# Side-chain preferences at an antibody interface with a glutaredoxin domain

The target, a glutaredoxin domain-containing protein from Pseudoalteromonas: MNIIKYLALFVVTLGLGWFGGTYGLQAVQNIFASQQIEKGDYALYGINEQTQVKLYTTQWCPFCKKATEYLVSRKIEFIKVDIEKNPEALKEFEALGGEVLPIILVSDGLIRGFNEAALESQLKSKNLL

The starting antibody Fv: VH: QVQLQESGPGLVKPSQTLSLTCSFSGFSISDSNLIVGWIRQPSGKGLEWLAYIWPDDIETYNPSLKSRLTISKDTSKNQVSLKITSVTAADTAVYFCARGKLRFAAYWGQGTLVTVSS VL: DIQMTQSTSSLSASVGDRVTITCRASQRIDNLLAWYQQKPGKAVKLLIYYASRLQSGVPSRFSGSGSGTDYTLTISSLQQEDFATYFCQQAYTNTYTFGQGTKLEIK

Folding the sequences together gives this model.
Amino acid sequence: MNIIKYLALFVVTLGLGWFGGTYGLQAVQNIFASQQIEKGDYALYGINEQTQVKLYTTQWCPFCKKATEYLVSRKIEFIKVDIEKNPEALKEFEALGGEVLPIILVSDGLIRGFNEAALESQLKSKNLL
Amino acid sequence: QVQLQESGPGLVKPSQTLSLTCSFSGFSISDSNLIVGWIRQPSGKGLEWLAYIWPDDIETYNPSLKSRLTISKDTSKNQVSLKITSVTAADTAVYFCARGKLRFAAYWGQGTLVTVSS
Amino acid sequence: DIQMTQSTSSLSASVGDRVTITCRASQRIDNLLAWYQQKPGKAVKLLIYYASRLQSGVPSRFSGSGSGTDYTLTISSLQQEDFATYFCQQAYTNTYTFGQGTKLEIK
Repeated sequence: MNIIKYLALFVVTLGLGWFGGTYGLQAVQNIFASQQIEKGDYALYGINEQTQVKLYTTQWCPFCKKATEYLVSRKIEFIKVDIEKNPEALKEFEALGGEVLPIILVSDGLIRGFNEAALESQLKSKNLL
Repeated sequence: QVQLQESGPGLVKPSQTLSLTCSFSGFSISDSNLIVGWIRQPSGKGLEWLAYIWPDDIETYNPSLKSRLTISKDTSKNQVSLKITSVTAADTAVYFCARGKLRFAAYWGQGTLVTVSS
Repeated sequence: DIQMTQSTSSLSASVGDRVTITCRASQRIDNLLAWYQQKPGKAVKLLIYYASRLQSGVPSRFSGSGSGTDYTLTISSLQQEDFATYFCQQAYTNTYTFGQGTKLEIK
């Protein structure tokens, strides 16, 4: 019985399982994340070369706080607007089909809620992260 | 299309626990950035807010009823439930589930009547 | 708790009338107010949020106004389907409270 052959097969099988599981999960996460990003032209909402990230919030919104903390911790430059204190921001939120908070604009992408995988994917694709 | 469907026992005896379930379709509560919860209306009377589950699963309750209320969600079934302990005739009402738009109850179920009677 | 008062419990009106329903809060609520419509056997419908913003799918004959403690719902030309009970609700606190309701009846 060739014990070295069975040990090598076991190690390769574990490696393929770990590698396939890791890349498979990441590929599924990337596909799902891209389906949660609404592509469009958001220049009318203030997106331009100097302002690539805009966050629509309220003071009471827990996921708005989490999104802010995520962007700050990653040193992402962004504009944050409060839809309850800024009537123009409320109109923008409504025009974007706002039902949930936050709405996050990143370049040509709109993300509804704090979807961290979608936000990270869009930031990376635009070389902002 | 967003739809909400209440399910309840119809009749409950005094001192028992009232259990209600709301089933959602057209959106998922598992990734919810939405408020969901319960409002009731006694016959011929006004609306009374009971409880919400917020994003982050923070629970808020009507303070006058808080000791008797428990709200919970089951993400695998896309459902929210409410329990009211130690019921009395004062708990006889139509019970509505609701989903928020921001802080406002934008989508409501049709309601389910619960009668507390011996 | 913030108390919401609808001083009129019932109004009679005819199709085509302009109807105003009022709501008063026990403290300032910074326009964090909603209006709802309830008909028997139907789901409750959000009409107005943030005191003056019209919910999608609500006819433009409905409008909301007011500030501070005093708010109104206006129906500019009453239709047959508008006979219902109308509730205001504050959303200023996380302990939401409703007005008692105003029933709009056929004259």

Binder residues are marked HC (heavy chain) or LC (light chain) and numbered sequentially along each chain; unmarked residues belong to the target. All structures and outcomes here come from computational prediction rather than measurement.

The site combines a hydrophobic surface, including W60, P62, F63, I83, F93, V100 and L101, with the glutamates E84, E94 and E99. Initially, the heavy chain covers that surface and E99, while the light chain meets E84, L90 and E94. Each candidate is made from, and compared with, the best design so far, called the current lead.

## The heavy-chain loops and the glutamates

Against the starting design, HC N33W/R99K likely loses on binding. The tryptophan lies against V100 and G113, giving up the asparagine's contact with F63, and HC L34 leaves V100. The lysine keeps the arginine's charge but not its salt bridge to E99. Either swap could be responsible.

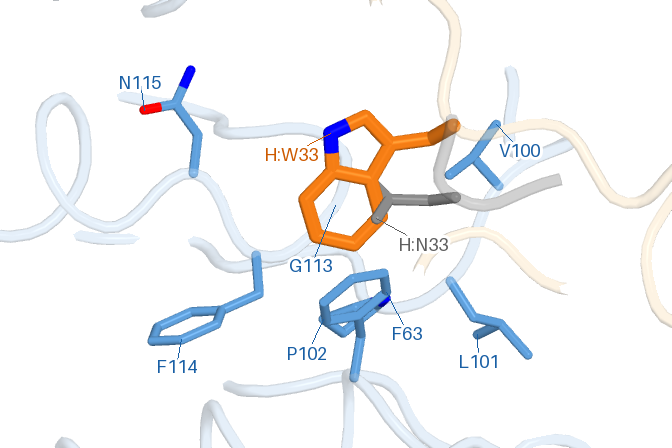
HC N33W near target F63, V100 and G113, with the old side chain gray, the new one orange and target residues blue. Throughout, dashed lines are the polar contacts of just the one model drawn; the text follows the consensus of the predictions, so the two can differ.

For HC L102Y/R103F, predicted affinity falls far below that of the current lead. HC L102 normally nestles among W60, I83, F93 and L101, with HC R103 also against W60. The candidate cannot be placed reliably, so crowding of this pocket by tyrosine is only a possibility.

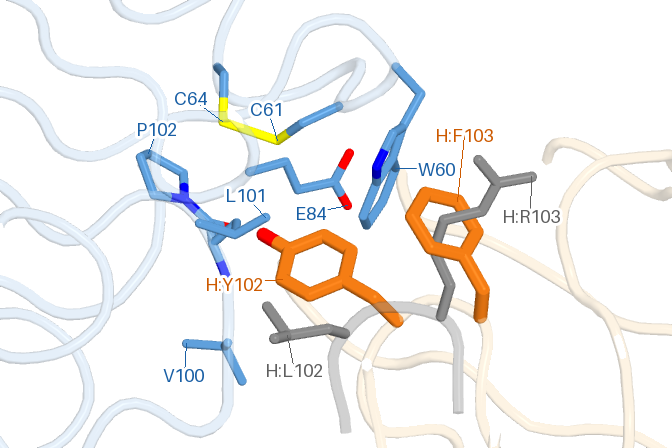
HC L102Y/R103F laid onto the earlier design's pose, near target W60, E84 and L101.

With HC R99D/LC R53S, binding is predicted to stay about the same, and the current lead stands. The salt bridges to E99 and E94 disappear, as do the contacts of HC L34 with V100 and HC Y107 with E99. The serine no longer reaches L90 but hydrogen-bonds to E94. New contacts may compensate: HC I35 meets W60, and HC R103 pairs with E84.

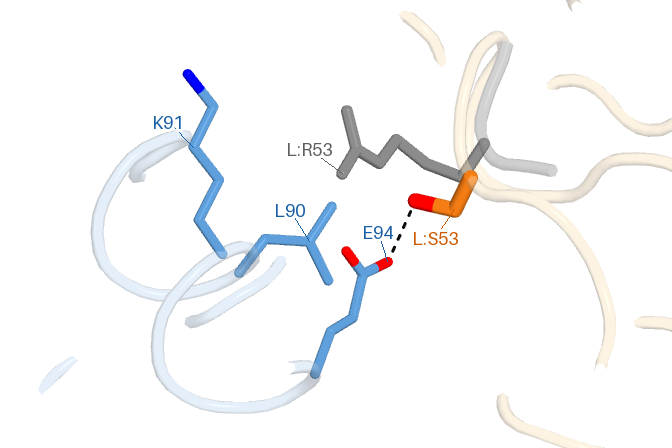
LC R53S beside target L90, K91 and E94.

The sequence containing HC R99Y/LC Y49K is modelled to bind far more loosely. It replaces both a salt-bridge partner of E99 and the framework tyrosine that hydrogen-bonds to E94. Lysine might seem suited to a glutamate, but no dependable complex emerges to show what either swap does.

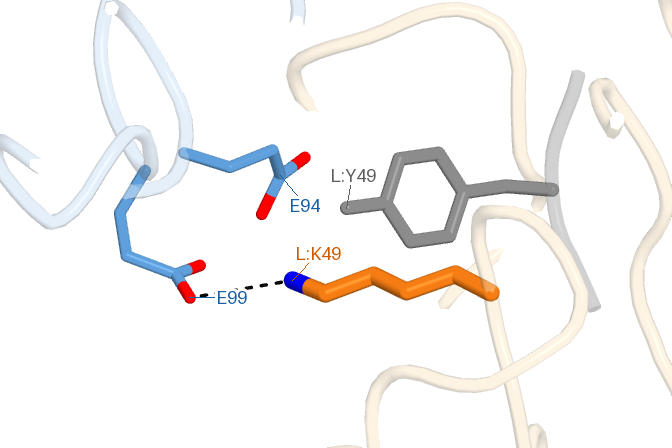
LC Y49K with target E94 and E99.

One would expect HC K101F/LC R53K to bind more weakly than the current lead. The phenylalanine still touches E99 but cannot form a salt bridge, and HC Y107 loses its hydrogen bond there. The lysine preserves the bridge to E94 but leaves L90. Added contacts, HC N33 with V100 and HC W54 with P62, apparently do not make up the difference.

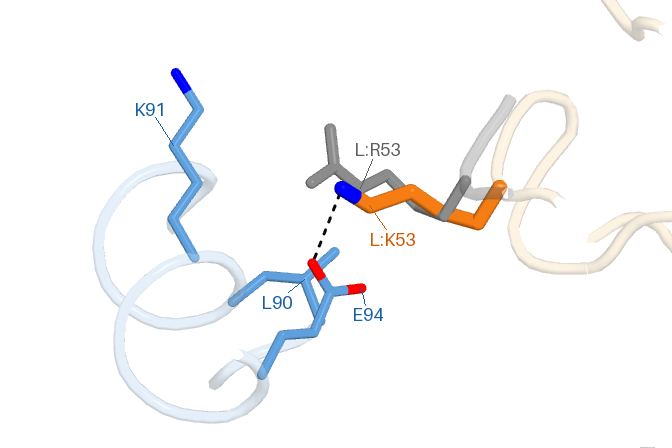
LC R53K beside target L90, K91 and E94.

## The surface around P62 and F63

Against the current lead, HC D56Y is predicted to lose on binding. This CDR-H2 position moves from P62 to F63 and K66. Elsewhere, HC I58 picks up P62, HC N33 replaces HC L34 on V100, and HC R103 bridges to E84, while E99 loses its bonds to HC R99 and HC Y107. The larger ring may shift the interface at a net cost.

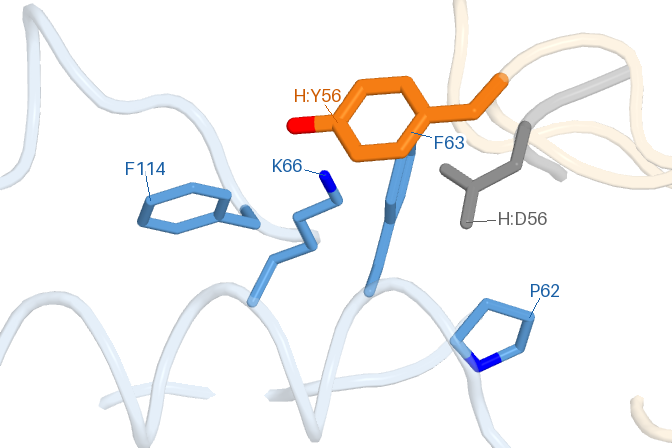
HC D56Y near target P62, F63 and K66.

For HC N33Y, computed affinity improves, and this candidate becomes the current lead. The CDR-H1 tyrosine keeps F63, extends to V100, G113 and F114, and hydrogen-bonds to the F114 backbone, although HC Y107 releases E99. The earlier tryptophan neither kept F63 nor made this bond, which suggests that ring shape and the hydroxyl matter more than bulk.

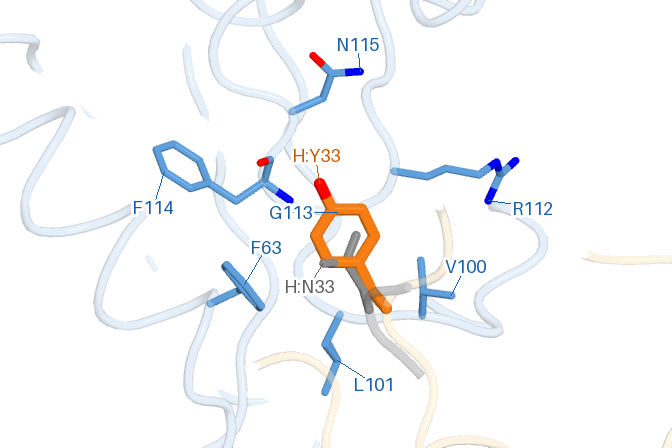
HC N33Y among target F63, V100, G113 and F114.

## W60 and its acidic neighbours

With HC K101H/LC L32K, predicted binding deteriorates sharply. Histidine stays against E99 but exchanges the salt bridge for a hydrogen bond, while the lysine settles against E84, which the leucine only grazed. These modest changes do not explain so large a loss.

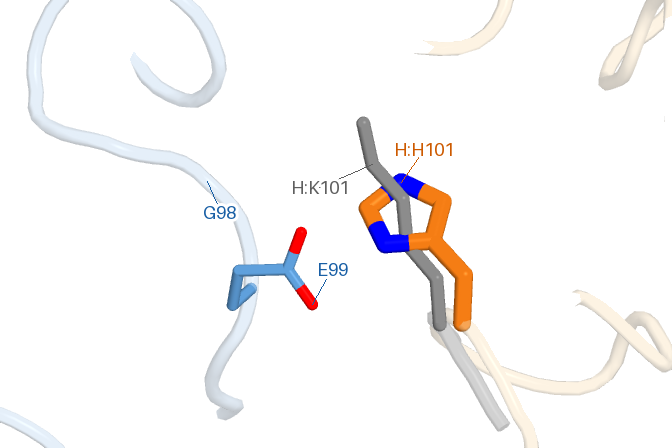
HC K101H beside target G98 and E99.

The sequence containing LC L32D is predicted to bind far more loosely, and its placement on the target is uncertain. The original CDR-L1 leucine sits at the edge of E84, so an aspartate there plausibly brings like charges together.

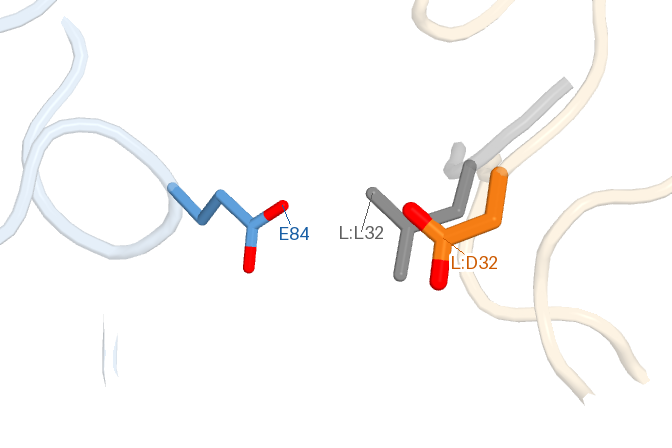
LC L32D near target E84.

One would expect HC L102N to bind much more weakly than the current lead. Asparagine retains W60 and L101 but loses I83 and F93. Gains at E84, by HC R103 and LC L32, and at E94, by LC R53, do not rescue it. Because the two side chains are similar in size, this single swap suggests that the pocket needs a nonpolar occupant.

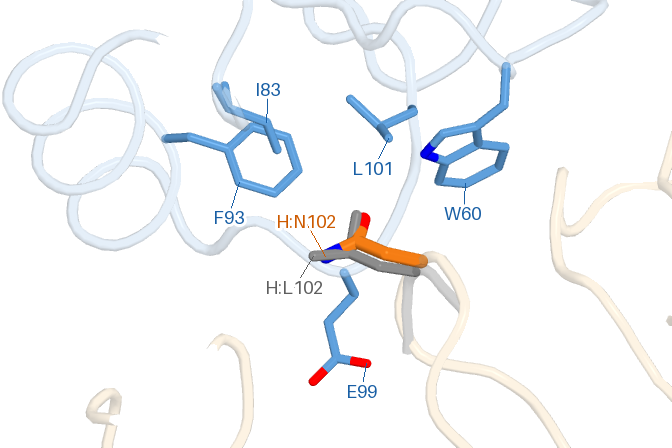
HC L102N among target W60, I83, F93 and L101.

Against the current lead, HC W54R likely loses heavily on binding, with no trustworthy arrangement predicted. The CDR-H2 tryptophan ordinarily rests against W60, and a flexible, charged arginine is probably a poor substitute for its broad aromatic face.

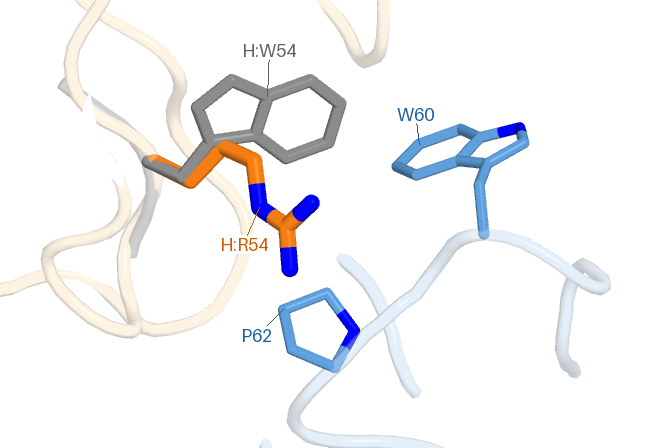
HC W54R laid onto the earlier design's pose, near target W60 and P62.

For HC W54V/R103F, modelled affinity is greatly diminished. Both original residues lean on W60, and without them the model finds no convincing fit. Disrupted packing around W60 is a reasonable inference, though the two swaps cannot be separated.

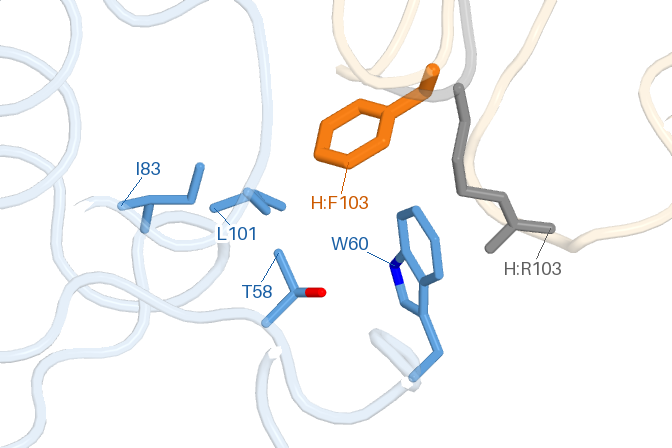
HC R103F near target W60, I83 and L101.

## The E99 loop and the light-chain edge

With HC L34F/LC L32I, binding is predicted to improve, and both swaps enter the current lead. Phenylalanine keeps the leucine's contact with V100 and also reaches E99. The isoleucine, like its predecessor, only brushes E84, while HC R103 gains a salt bridge to that glutamate. Broader coverage of the loop may help, but neither swap is tested alone.

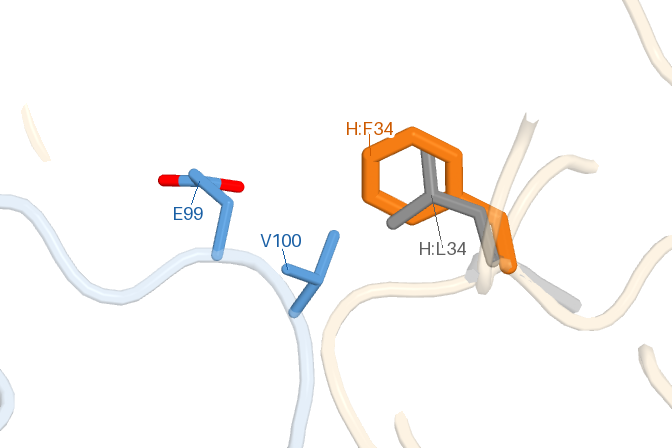
HC L34F beside target E99 and V100.

The sequence containing HC F34M/R103S is computed to bind far more loosely. It removes the ring covering E99 and V100, along with the arginine spanning W60 and E84. Serine is presumably too short for that dual role, although the structure is too uncertain to confirm this.

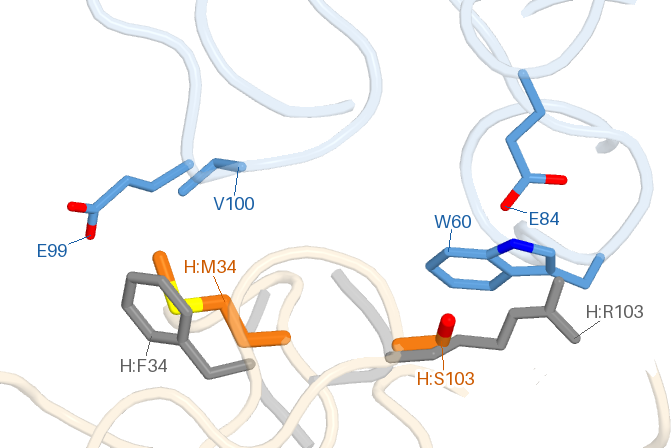
HC F34M/R103S with target W60, E84, E99 and V100.

One would expect LC Y50N/R53N to bind much more weakly. In the current lead, both CDR-L2 residues lie against L90, with LC Y50 hydrogen-bonding to E84 and LC R53 bridging to E94. No reliable complex is obtained; the shorter, neutral asparagines may be unable to supply both packing and polar contacts.

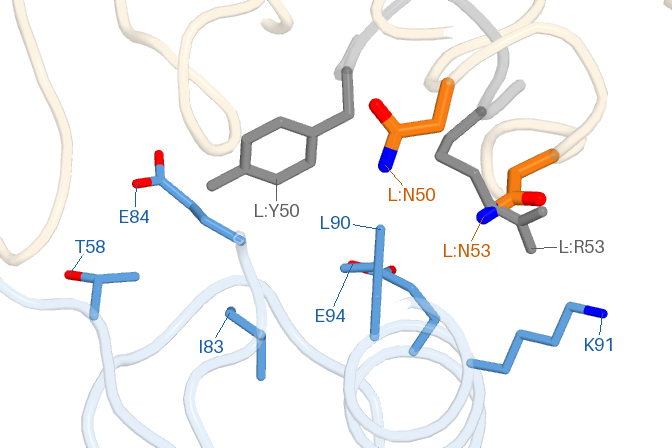
LC Y50N/R53N near target E84, L90 and E94.

Against the current lead, HC I29L/K101F is predicted to win on binding, and both swaps are carried forward. Neither residue at HC 29 makes lasting contact with the target, and the phenylalanine lies against E99 without the lysine's salt bridge, so the contacts do not explain the gain. HC K101F earlier accompanied a loss, with a different partner swap and background, so its value may depend on context.

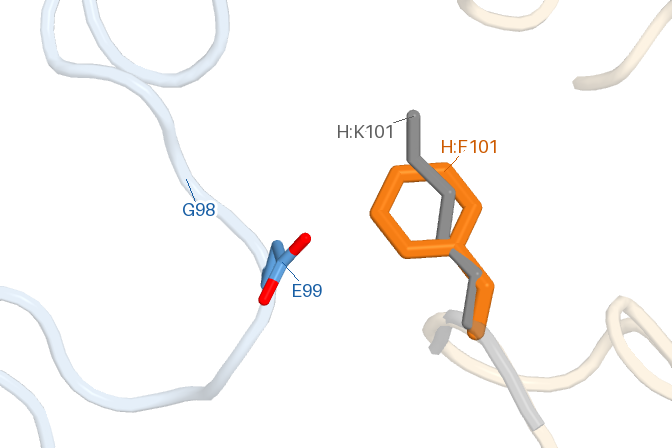
HC K101F beside target G98 and E99.

For HC F34I/LC Y49M, predicted affinity drops steeply. Isoleucine loses E99 and scarcely reaches V100, while methionine gives up the hydrogen bond to E94 and only skims it. HC D56 gains F63, and HC F101 gains F93 and G98, but these contacts seem not to replace those of the lost rings.

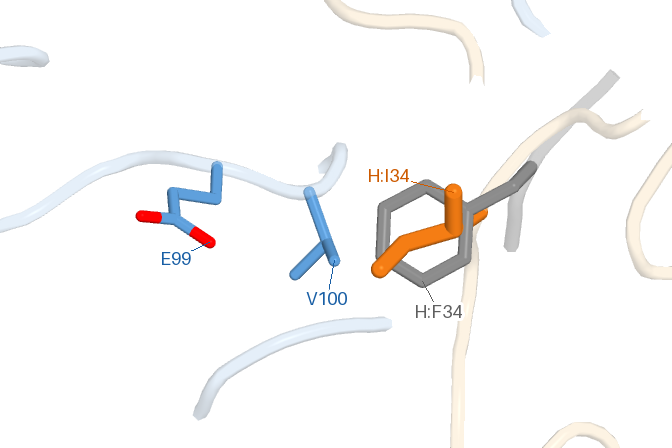
HC F34I beside target E99 and V100.

## The interface as a whole

The best design carries HC I29L/N33Y/L34F/K101F and LC L32I. It is predicted to bind far better than the starting Fv, and its interface is modelled with confidence.

Its sequence: VH: QVQLQESGPGLVKPSQTLSLTCSFSGFSLSDSYFIVGWIRQPSGKGLEWLAYIWPDDIETYNPSLKSRLTISKDTSKNQVSLKITSVTAADTAVYFCARGFLRFAAYWGQGTLVTVSS VL: DIQMTQSTSSLSASVGDRVTITCRASQRIDNILAWYQQKPGKAVKLLIYYASRLQSGVPSRFSGSGSGTDYTLTISSLQQEDFATYFCQQAYTNTYTFGQGTKLEIK

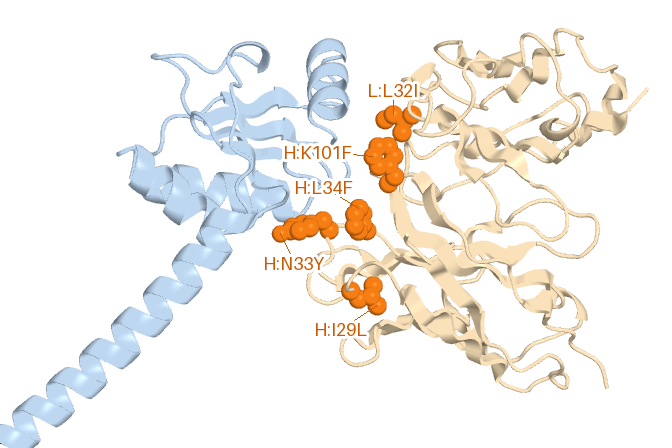
The final complex, with the target pale blue, the binder pale orange and side chains that differ from the start as orange spheres.

The predictions favor a hydrophobic centre, with leucine at HC 102 among W60, I83, F93 and L101, tryptophan at HC 54 against W60, and arginine at HC 103 linking W60 to E84. Beside it they favor aromatic residues: most clearly tyrosine at HC 33, which reaches both F63 and the F114 backbone, and, on the evidence of paired swaps, phenylalanine at HC 34 and possibly HC 101. Salt bridges to E99 appear dispensable, since the best design covers it by packing alone.

On the light chain, the predictions favor keeping LC Y49, LC Y50 and LC R53, which together bond to E84 and E94 and cover L90, although serine at HC-facing partners' side, LC 53, is tolerated in one pairing. They disfavor a polar residue in the central pocket, an acid at LC 32 beside E84, tyrosine at HC 56, and swaps that strip away the side chains flanking W60.